# A minibinder against the tryptophan-bearing face of RsfS

A tryptophan on one of the strands of RsfS, the ribosomal silencing factor from Actinomycetota, offers a broad aromatic surface to a binder. Around it lie tyrosines, leucines, a second tryptophan and a scattering of charges.

Target sequence: MRPAPEPVSGAEGAGGLAERIAAIASDRKAEDIRVLEVGDLVGYTDQFVICTGNTERHTKAIHDAIYRELKDEGLMPRRVEGDREARWILMDYLECVIHIFTPEARGYYRLEQLWGEAPARAVD

Starting binder, 72 residues: GIKELRKKAKKLIKEFFKARKKAGLLSAEEKMAYTVVKALYSKDDDEVDEKFFKKEVKRFEKVMKELKKELQ

Predicted structure:
Amino acid sequence: MRPAPEPVSGAEGAGGLAERIAAIASDRKAEDIRVLEVGDLVGYTDQFVICTGNTERHTKAIHDAIYRELKDEGLMPRRVEGDREARWILMDYLECVIHIFTPEARGYYRLEQLWGEAPARAVD
Amino acid sequence: GIKELRKKAKKLIKEFFKARKKAGLLSAEEKMAYTVVKALYSKDDDEVDEKFFKKEVKRFEKVMKELKKELQ
Repeated sequence: MRPAPEPVSGAEGAGGLAERIAAIASDRKAEDIRVLEVGDLVGYTDQFVICTGNTERHTKAIHDAIYRELKDEGLMPRRVEGDREARWILMDYLECVIHIFTPEARGYYRLEQLWGEAPARAVD
Repeated sequence: GIKELRKKAKKLIKEFFKARKKAGLLSAEEKMAYTVVKALYSKDDDEVDEKFFKKEVKRFEKVMKELKKELQ
């Protein structure tokens, strides 16, 4: 029997979901995976997960893996593309927002620097 | 120009934070539009593509207009 979706996204904190997402991204060879604790700075989510896919095709593959695995657990996001042609994909799981960038887009937007006050950790 | 776009972006960012407090739950599009404009607003003038900045400010403005209408 498949385990029920983890209903504790509000109770155990976004760290559990963000860590799950980071692990999926790592399994799909995403690079420079960072988790930022942004709740006090943005006010609409607790954590960002930021990672890099080498190409637009790779960012989409990372997105598809996260989407599928969490859907199997009963979690559905909204997806929005940020600038053009999937160079920046946002996946909104409410308590956690995922940003998947190509390398060029990541260097241009520099979200980590924008919220550099947020406690951050790298995920291998 | 860029200076006028920055003034408008600053105003929209302030409006976003006020609306966020009232809205309770923001959409992914609202979060994205804010995030893009905030990132562009923070860049130096010679780093920002003015046409792109203008386009994204217009997108954010439209998003904020609809959000405010829903909050009335």

The binder has three helices. The second lies across the target's Trp88, between Tyr44 and Asp92 at one end and Tyr108 and Tyr109 at the other. All structures and effects here are computed, with predicted complexes judged at their interface, and none is measured. Each mutant is made from the best design so far, the template, and compared with it.

## 1. Phe16Tyr/Ala28Glu

The complex with the Phe16Tyr/Ala28Glu mutant is predicted to be far weaker than the starting one, and its geometry is uncertain. In the template, Phe16 of the first helix packs on the target's Tyr44, and Ala28 of the second sits against the target's Arg78 and Asp92. A hydroxyl might crowd the first contact, or a carboxylate might repel Asp92, but the pair cannot be separated. Neither is kept.

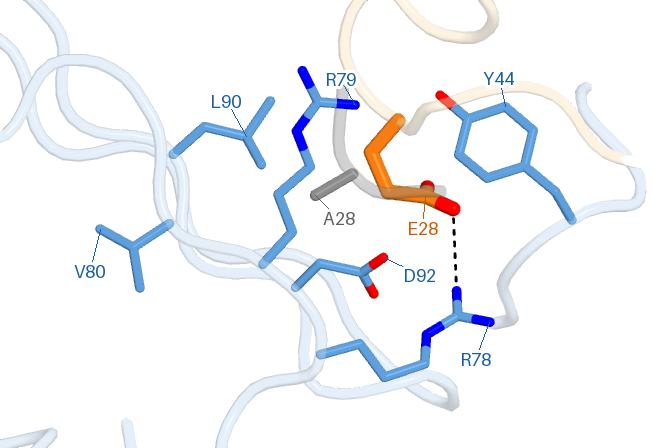
Ala28Glu near the target's Arg78 and Asp92, with the old side chain gray, the new one orange and target residues blue. Only one of the repeated predictions is pictured each time, with dashes for its possible hydrogen bonds; a bond that most other predictions lack is treated as absent in the text.

## 2. Met32Asp/Phe52Val

With Met32Asp/Phe52Val, predicted binding suffers badly, and no reliable placement emerges. The binder's Met32 spreads over the target's Val80, Glu81, Gly82, Trp88 and Leu90, while its Phe52, in the third helix, meets Tyr109. A short, charged aspartate seems ill suited to that largely nonpolar patch, though the smaller valine may cost something too. The template stands.

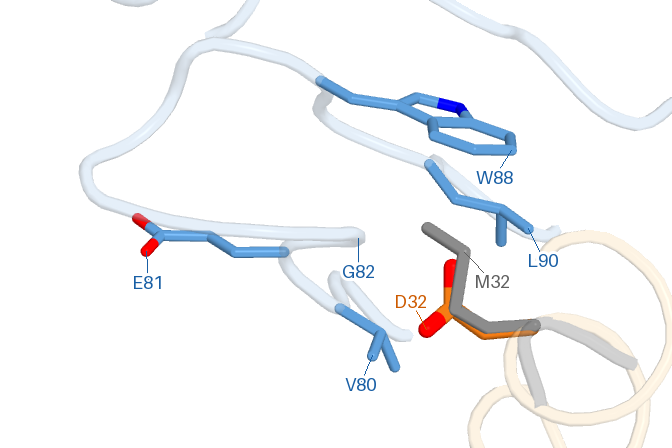
Met32Asp, laid onto the earlier design's pose, with the target's Val80, Trp88 and Leu90.

## 3. Leu25Gly

All told, Leu25Gly is expected to bind much more weakly, and it is dropped. Leu25, in the loop between the binder's first two helices, only grazes the target's Leu94, so lost contact hardly explains why the mutant cannot be placed with confidence. Glycine may loosen the loop that positions the second helix.

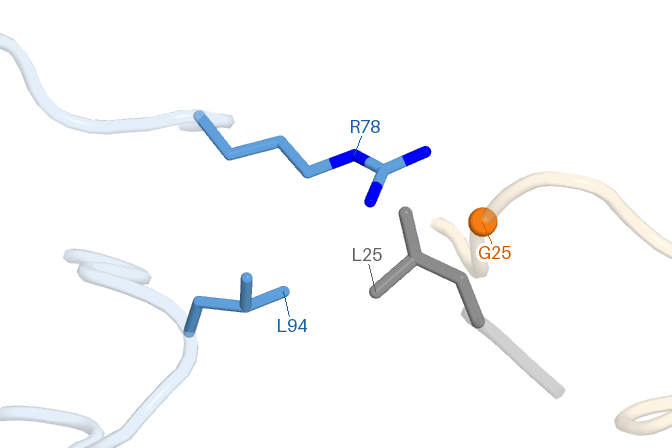
Leu25Gly beside the target's Arg78 and Leu94.

## 4. Arg20Asn/Glu56Met

The Arg20Asn/Glu56Met form grips the target far less tightly in the prediction, with no dependable arrangement. The template's Arg20, in the first helix, hydrogen-bonds to the backbone of the target's Val42 and rests on Gly43. Glu56, in the third helix, has no lasting contact with the target. Asparagine has less reach than arginine and methionine removes a charge, but the loss cannot be assigned to either. The pair is set aside.

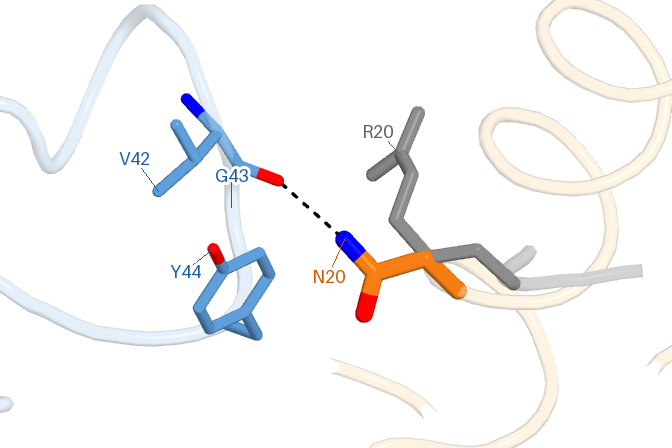
Arg20Asn with the target's Val42, Gly43 and Tyr44.

## 5. Phe16Met/Leu25His

The prediction is that Phe16Met/Leu25His leaves the binder holding on much more weakly, in no well-defined orientation. Methionine removes the ring that lies against the target's Tyr44, and histidine puts a polar ring in the loop by the target's Leu94. Either could matter, and neither is retained.

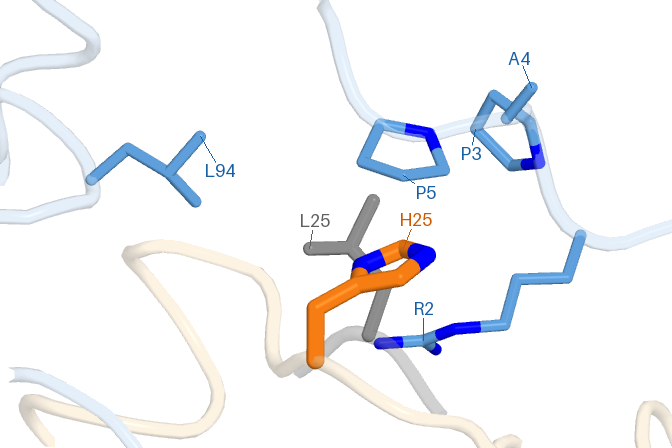
Leu25His near the target's Arg2, Pro5 and Leu94.

## 6. Ile2Leu/Arg20Asn

The Ile2Leu/Arg20Asn mutant shows better predicted binding and becomes the template. Position 2, at the start of the first helix, stays clear of the target with either side chain. Asn20 gives up the arginine's hydrogen bond and just brushes the target's Val42, Gly43 and Tyr44, so these contacts do not explain the gain. Leucine generally favors a helix more than isoleucine does, which might help. Evidently Arg20 is dispensable in this context, and the loss in mutant 4 cannot simply be blamed on asparagine.

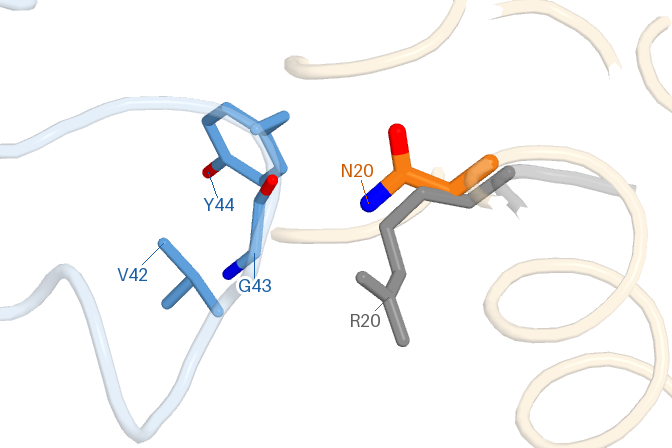
Arg20Asn alongside the target's Val42, Gly43 and Tyr44.

## 7. Glu47Trp

The complex with Glu47Trp is computed to be much weaker than with the new template, and its structure is left in doubt. Glu47, in the loop after the binder's second helix, forms a salt bridge with the target's Arg110. Tryptophan cannot pair charges that way and adds considerable bulk, which suggests that this edge of the site prefers an acid. Glutamate stays.

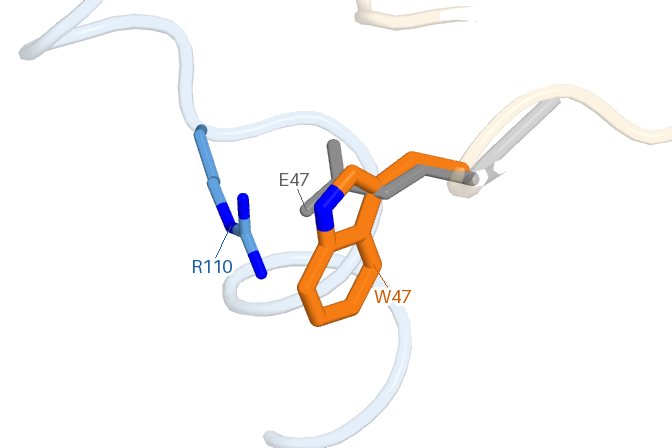
Glu47Trp, laid onto the earlier design's pose, by the target's Arg110.

## 8. Glu29Gln

For Glu29Gln, modelled binding falls steeply, and the binder finds no convincing position. Glu29, early in the second helix, makes no persistent target contact in this template, so there is no lost interaction to point to. Glutamine has nearly the same shape, which hints that the negative charge matters, perhaps through the target's nearby arginines. The substitution is discarded.

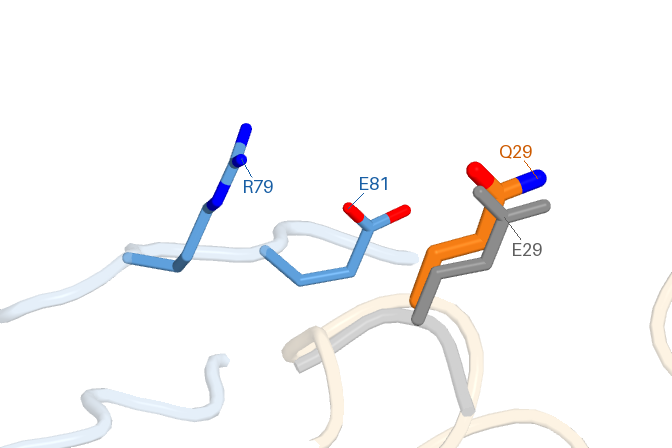
Glu29Gln near the target's Arg79 and Glu81.

## 9. Lys38Trp

Overall, Lys38Trp is predicted to bind far more weakly and is not kept. The binder's Lys38, in the second helix, lies along the target's Leu114 and Trp115. Lysine can lend its flexible hydrocarbon stem to such a surface while leaving its charge in water. A rigid indole may not fit, although the mutant's placement is too uncertain to show a clash.

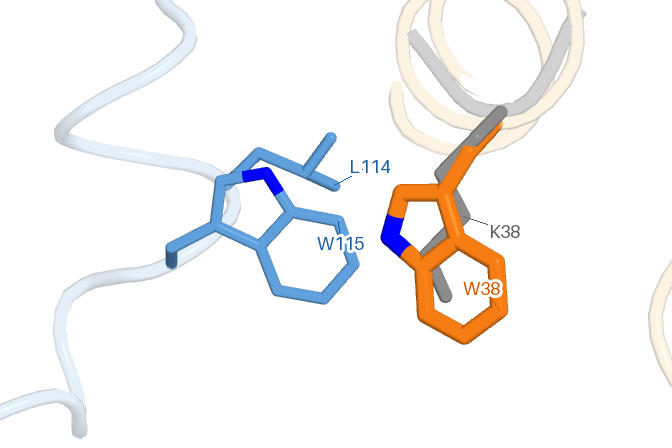
Lys38Trp against the target's Leu114 and Trp115.

## 10. Ala28Tyr/Lys31Tyr

The Ala28Tyr/Lys31Tyr form is expected to grip much less tightly, and no trustworthy complex results. Ala28 sits by the target's Arg78 and Asp92. One helical turn along, the binder's Lys31 packs on Tyr44 and makes a salt bridge with Asp92. The tyrosines add bulk and remove that charge pair at once, so their effects are entangled. The template is unchanged.

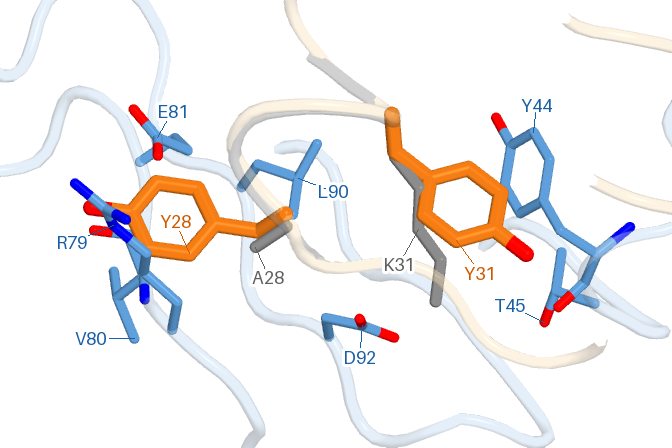
Ala28Tyr/Lys31Tyr, laid onto the earlier design's pose, with the target's Tyr44, Leu90 and Asp92.

## 11. Glu29Asn/Lys38Ile

By the calculation, Glu29Asn/Lys38Ile leaves the binder far more loosely bound, with its position unresolved. Asparagine again neutralizes position 29, and isoleucine replaces the long lysine on the target's Leu114 and Trp115 with a short, branched group. Since Glu29Gln alone is so costly in the prediction, this says little about isoleucine itself. Both are dropped.

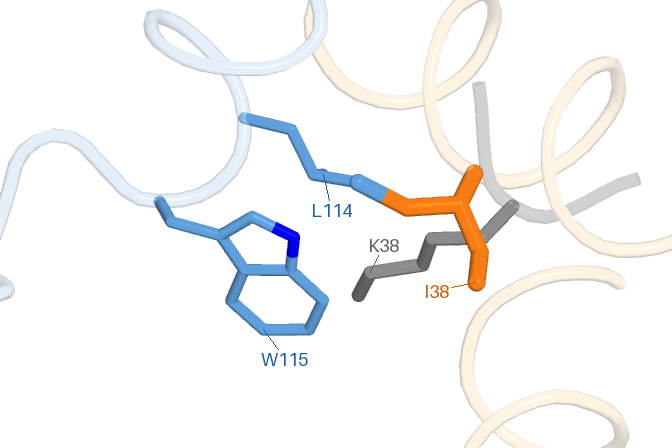
Lys38Ile with the target's Leu114 and Trp115.

## 12. Val36Lys

The Val36Lys mutant shows improved binding in the model and takes over as the template. Val36, in the middle of the second helix, packs on the target's Trp88. Lysine keeps that contact and reaches on to the target's Gly82, packing against it and hydrogen-bonding to its backbone. A nonpolar stem with a hydrogen-bond donor at its tip seems well matched to an aromatic ring bordered by a loop. Elsewhere, the binder's Ala39 picks up contact with Tyr109, while its Tyr34 loses contact with Trp115.

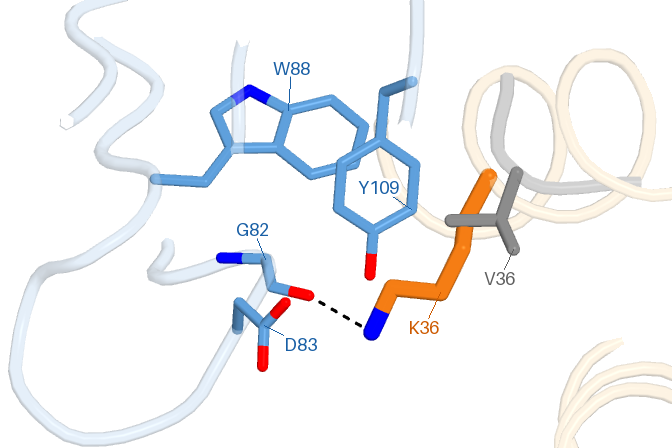
Val36Lys among the target's Gly82, Asp83, Trp88 and Tyr109.

## 13. Leu25Ile/Lys38His

The complex with Leu25Ile/Lys38His is predicted to be much weaker than with the Lys36 template. In that template, Leu25 packs on the target's Pro5 and hydrogen-bonds through its backbone to Arg2; Ile25 lies against Arg78 instead. His38 keeps the target's Leu114 but loses Trp115.

The changes spread along the helix. The binder's Met32 slips from Val80 and Gly82 toward Glu81, and its Lys36 loses the bond to Gly82. New contacts from Ala28 to the target's Arg79 and from Tyr34 to Trp115 apparently do not compensate. Which substitution drives the shift is unclear, and neither is carried forward.

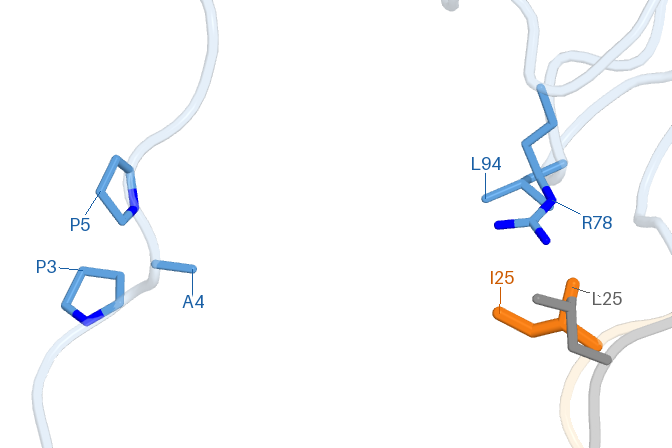
Leu25Ile near the target's Pro5, Arg78 and Leu94.

## 14. Lys43Arg/Leu71Phe

In the case of Lys43Arg/Leu71Phe, computed binding suffers greatly. The binder's Lys43, just past the second helix, packs on the target's Tyr108 and hydrogen-bonds to its backbone, despite the like charge of Arg110 nearby. Arginine retains the bond and the unfavorable neighbor but loses the packing. At the end of the third helix, Phe71 lacks even the faint touch of Leu71 on the target's Arg2. The binder's Ala39 also comes off Tyr109. Poorer packing on these tyrosines may be the cost, though neither substitution is isolated. The template stays.

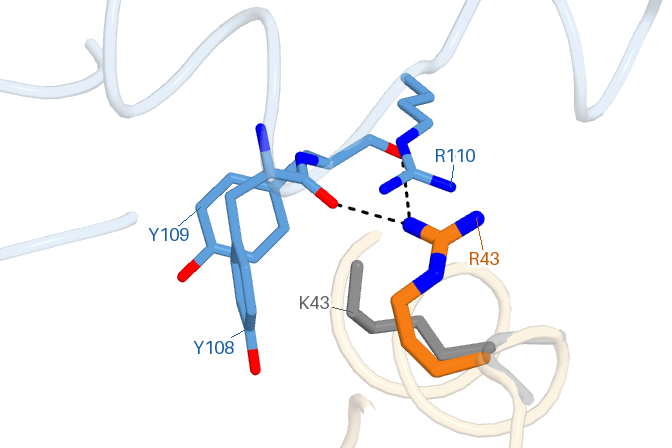
Lys43Arg with the target's Tyr108, Tyr109 and Arg110.

## 15. Lys36Glu

On balance, Lys36Glu is expected to bind far more weakly, so lysine remains. Glutamate still packs on the target's Trp88, and now packs on and hydrogen-bonds to Tyr109. However, it abandons Gly82, as does the binder's Met32. A carboxylate cannot donate a hydrogen bond to a backbone carbonyl and may be repelled by the target's Asp83, which could explain why its new bond is a poor trade.

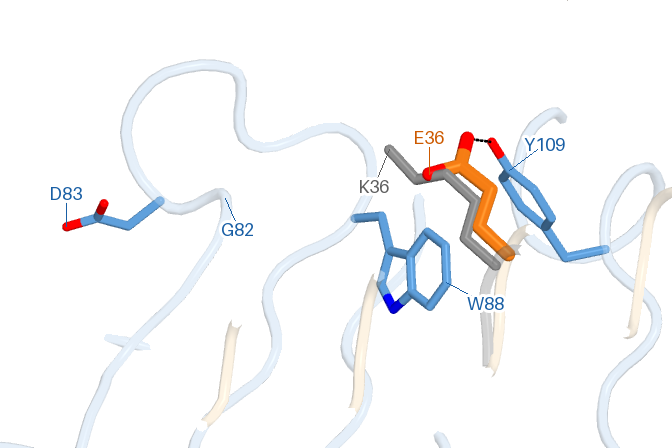
Lys36Glu among the target's Gly82, Asp83, Trp88 and Tyr109.

## 16. Leu25Phe/Met32Asp

The Leu25Phe/Met32Asp form has a much weaker predicted grip and no settled binding mode. Phenylalanine enlarges the loop residue that meets the target's Arg2 and Pro5, and aspartate again replaces the methionine covering Val80, Gly82, Trp88 and Leu90. The repeat strengthens the suspicion that this patch dislikes an acid, but Met32Asp is accompanied both times. Neither is adopted.

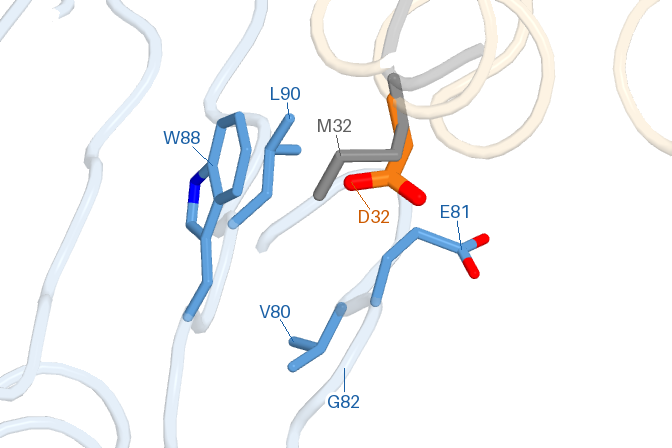
Met32Asp facing the target's Val80, Gly82, Trp88 and Leu90.

## 17. Lys36Phe

As modelled, Lys36Phe leaves the binder binding much less tightly, without a credible position on the target. Phenylalanine cannot make the lysine's hydrogen bond to the target's Gly82. Valine lacks that bond too and still gives a defined complex, so the ring's bulk beside Trp88 may be a further problem. Lysine is retained.

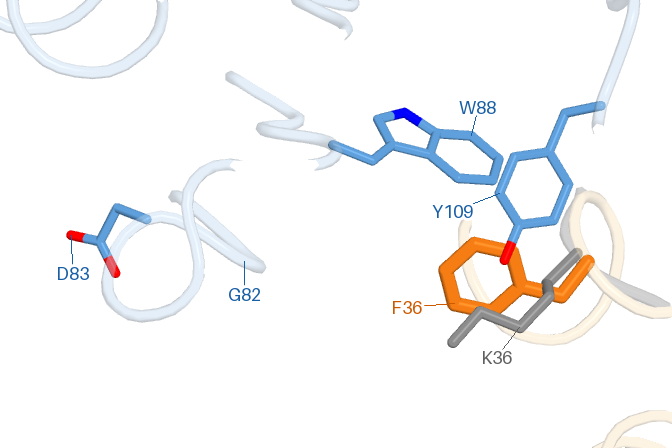
Lys36Phe near the target's Gly82, Asp83, Trp88 and Tyr109.

## 18. Lys31Tyr

The Lys31Tyr mutant shows far poorer predicted binding and cannot be reliably placed, so it is not kept. This isolates one substitution from mutant 10. Tyrosine might in principle stack on the target's Tyr44, but it cannot replace the salt bridge to Asp92. The position appears to need lysine's combination of slender stem and positive charge.

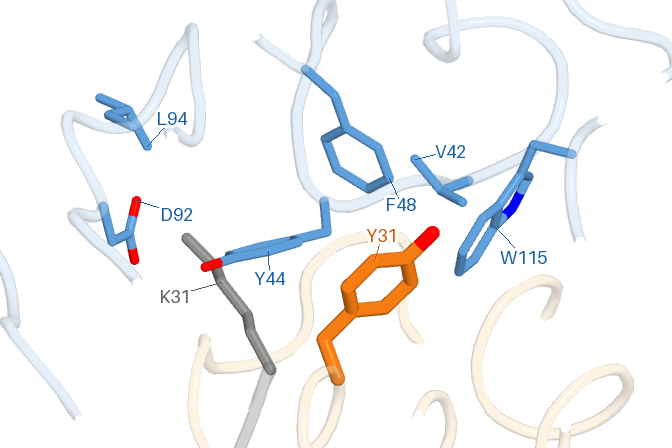
Lys31Tyr with the target's Tyr44, Asp92 and Trp115.

## The resulting design

The best design is mutant 12, which carries Ile2Leu/Arg20Asn/Val36Lys and is predicted to bind far better than the start, with a confidently modelled interface.

Final sequence: GLKELRKKAKKLIKEFFKANKKAGLLSAEEKMAYTKVKALYSKDDDEVDEKFFKKEVKRFEKVMKELKKELQ

In this complex, the binder's Asn20 does hydrogen-bond to the backbone of Val42. Its Glu29 forms a salt bridge with the target's Arg78, a possible clue to the sensitivity of that position, and its Glu30 pairs with Arg2.

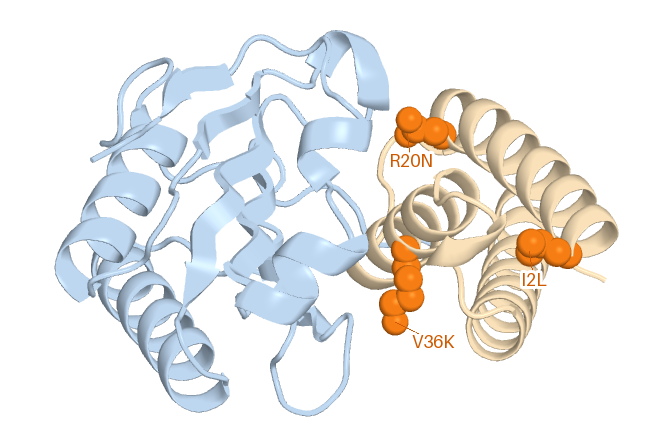
The whole final complex, with the target pale blue, the binder pale orange and the side chains that differ from the start as orange spheres.

## What RsfS asks of a binder

The predictions favor a helix laid across the target's Trp88. The binder's Met32 covers the nonpolar patch there, and its Thr35, never varied, packs on Trp88, Leu111 and Trp115 and hydrogen-bonds to Tyr44. The binder's Phe16, Leu26 and Tyr34 also gather on Tyr44, while Ala39, Leu40 and Lys43 meet Tyr108 and Tyr109.

Around that center, the models prefer long, flexible side chains with charged tips: Lys31 for the target's Asp92, Lys36 for Trp88 and the Gly82 backbone, and Lys38 along Leu114 and Trp115. Glutamates at binder positions 29 and 47 suit the target's Arg78 and Arg110, and leucine is the best residue tried at loop position 25.

The predictions argue against the aromatic rings tried at 31, 36, 38 and 47, an acid at 36, a neutral amide at 29 and glycine at 25. From paired substitutions only, they also caution against aspartate at 32 and larger side chains at 28.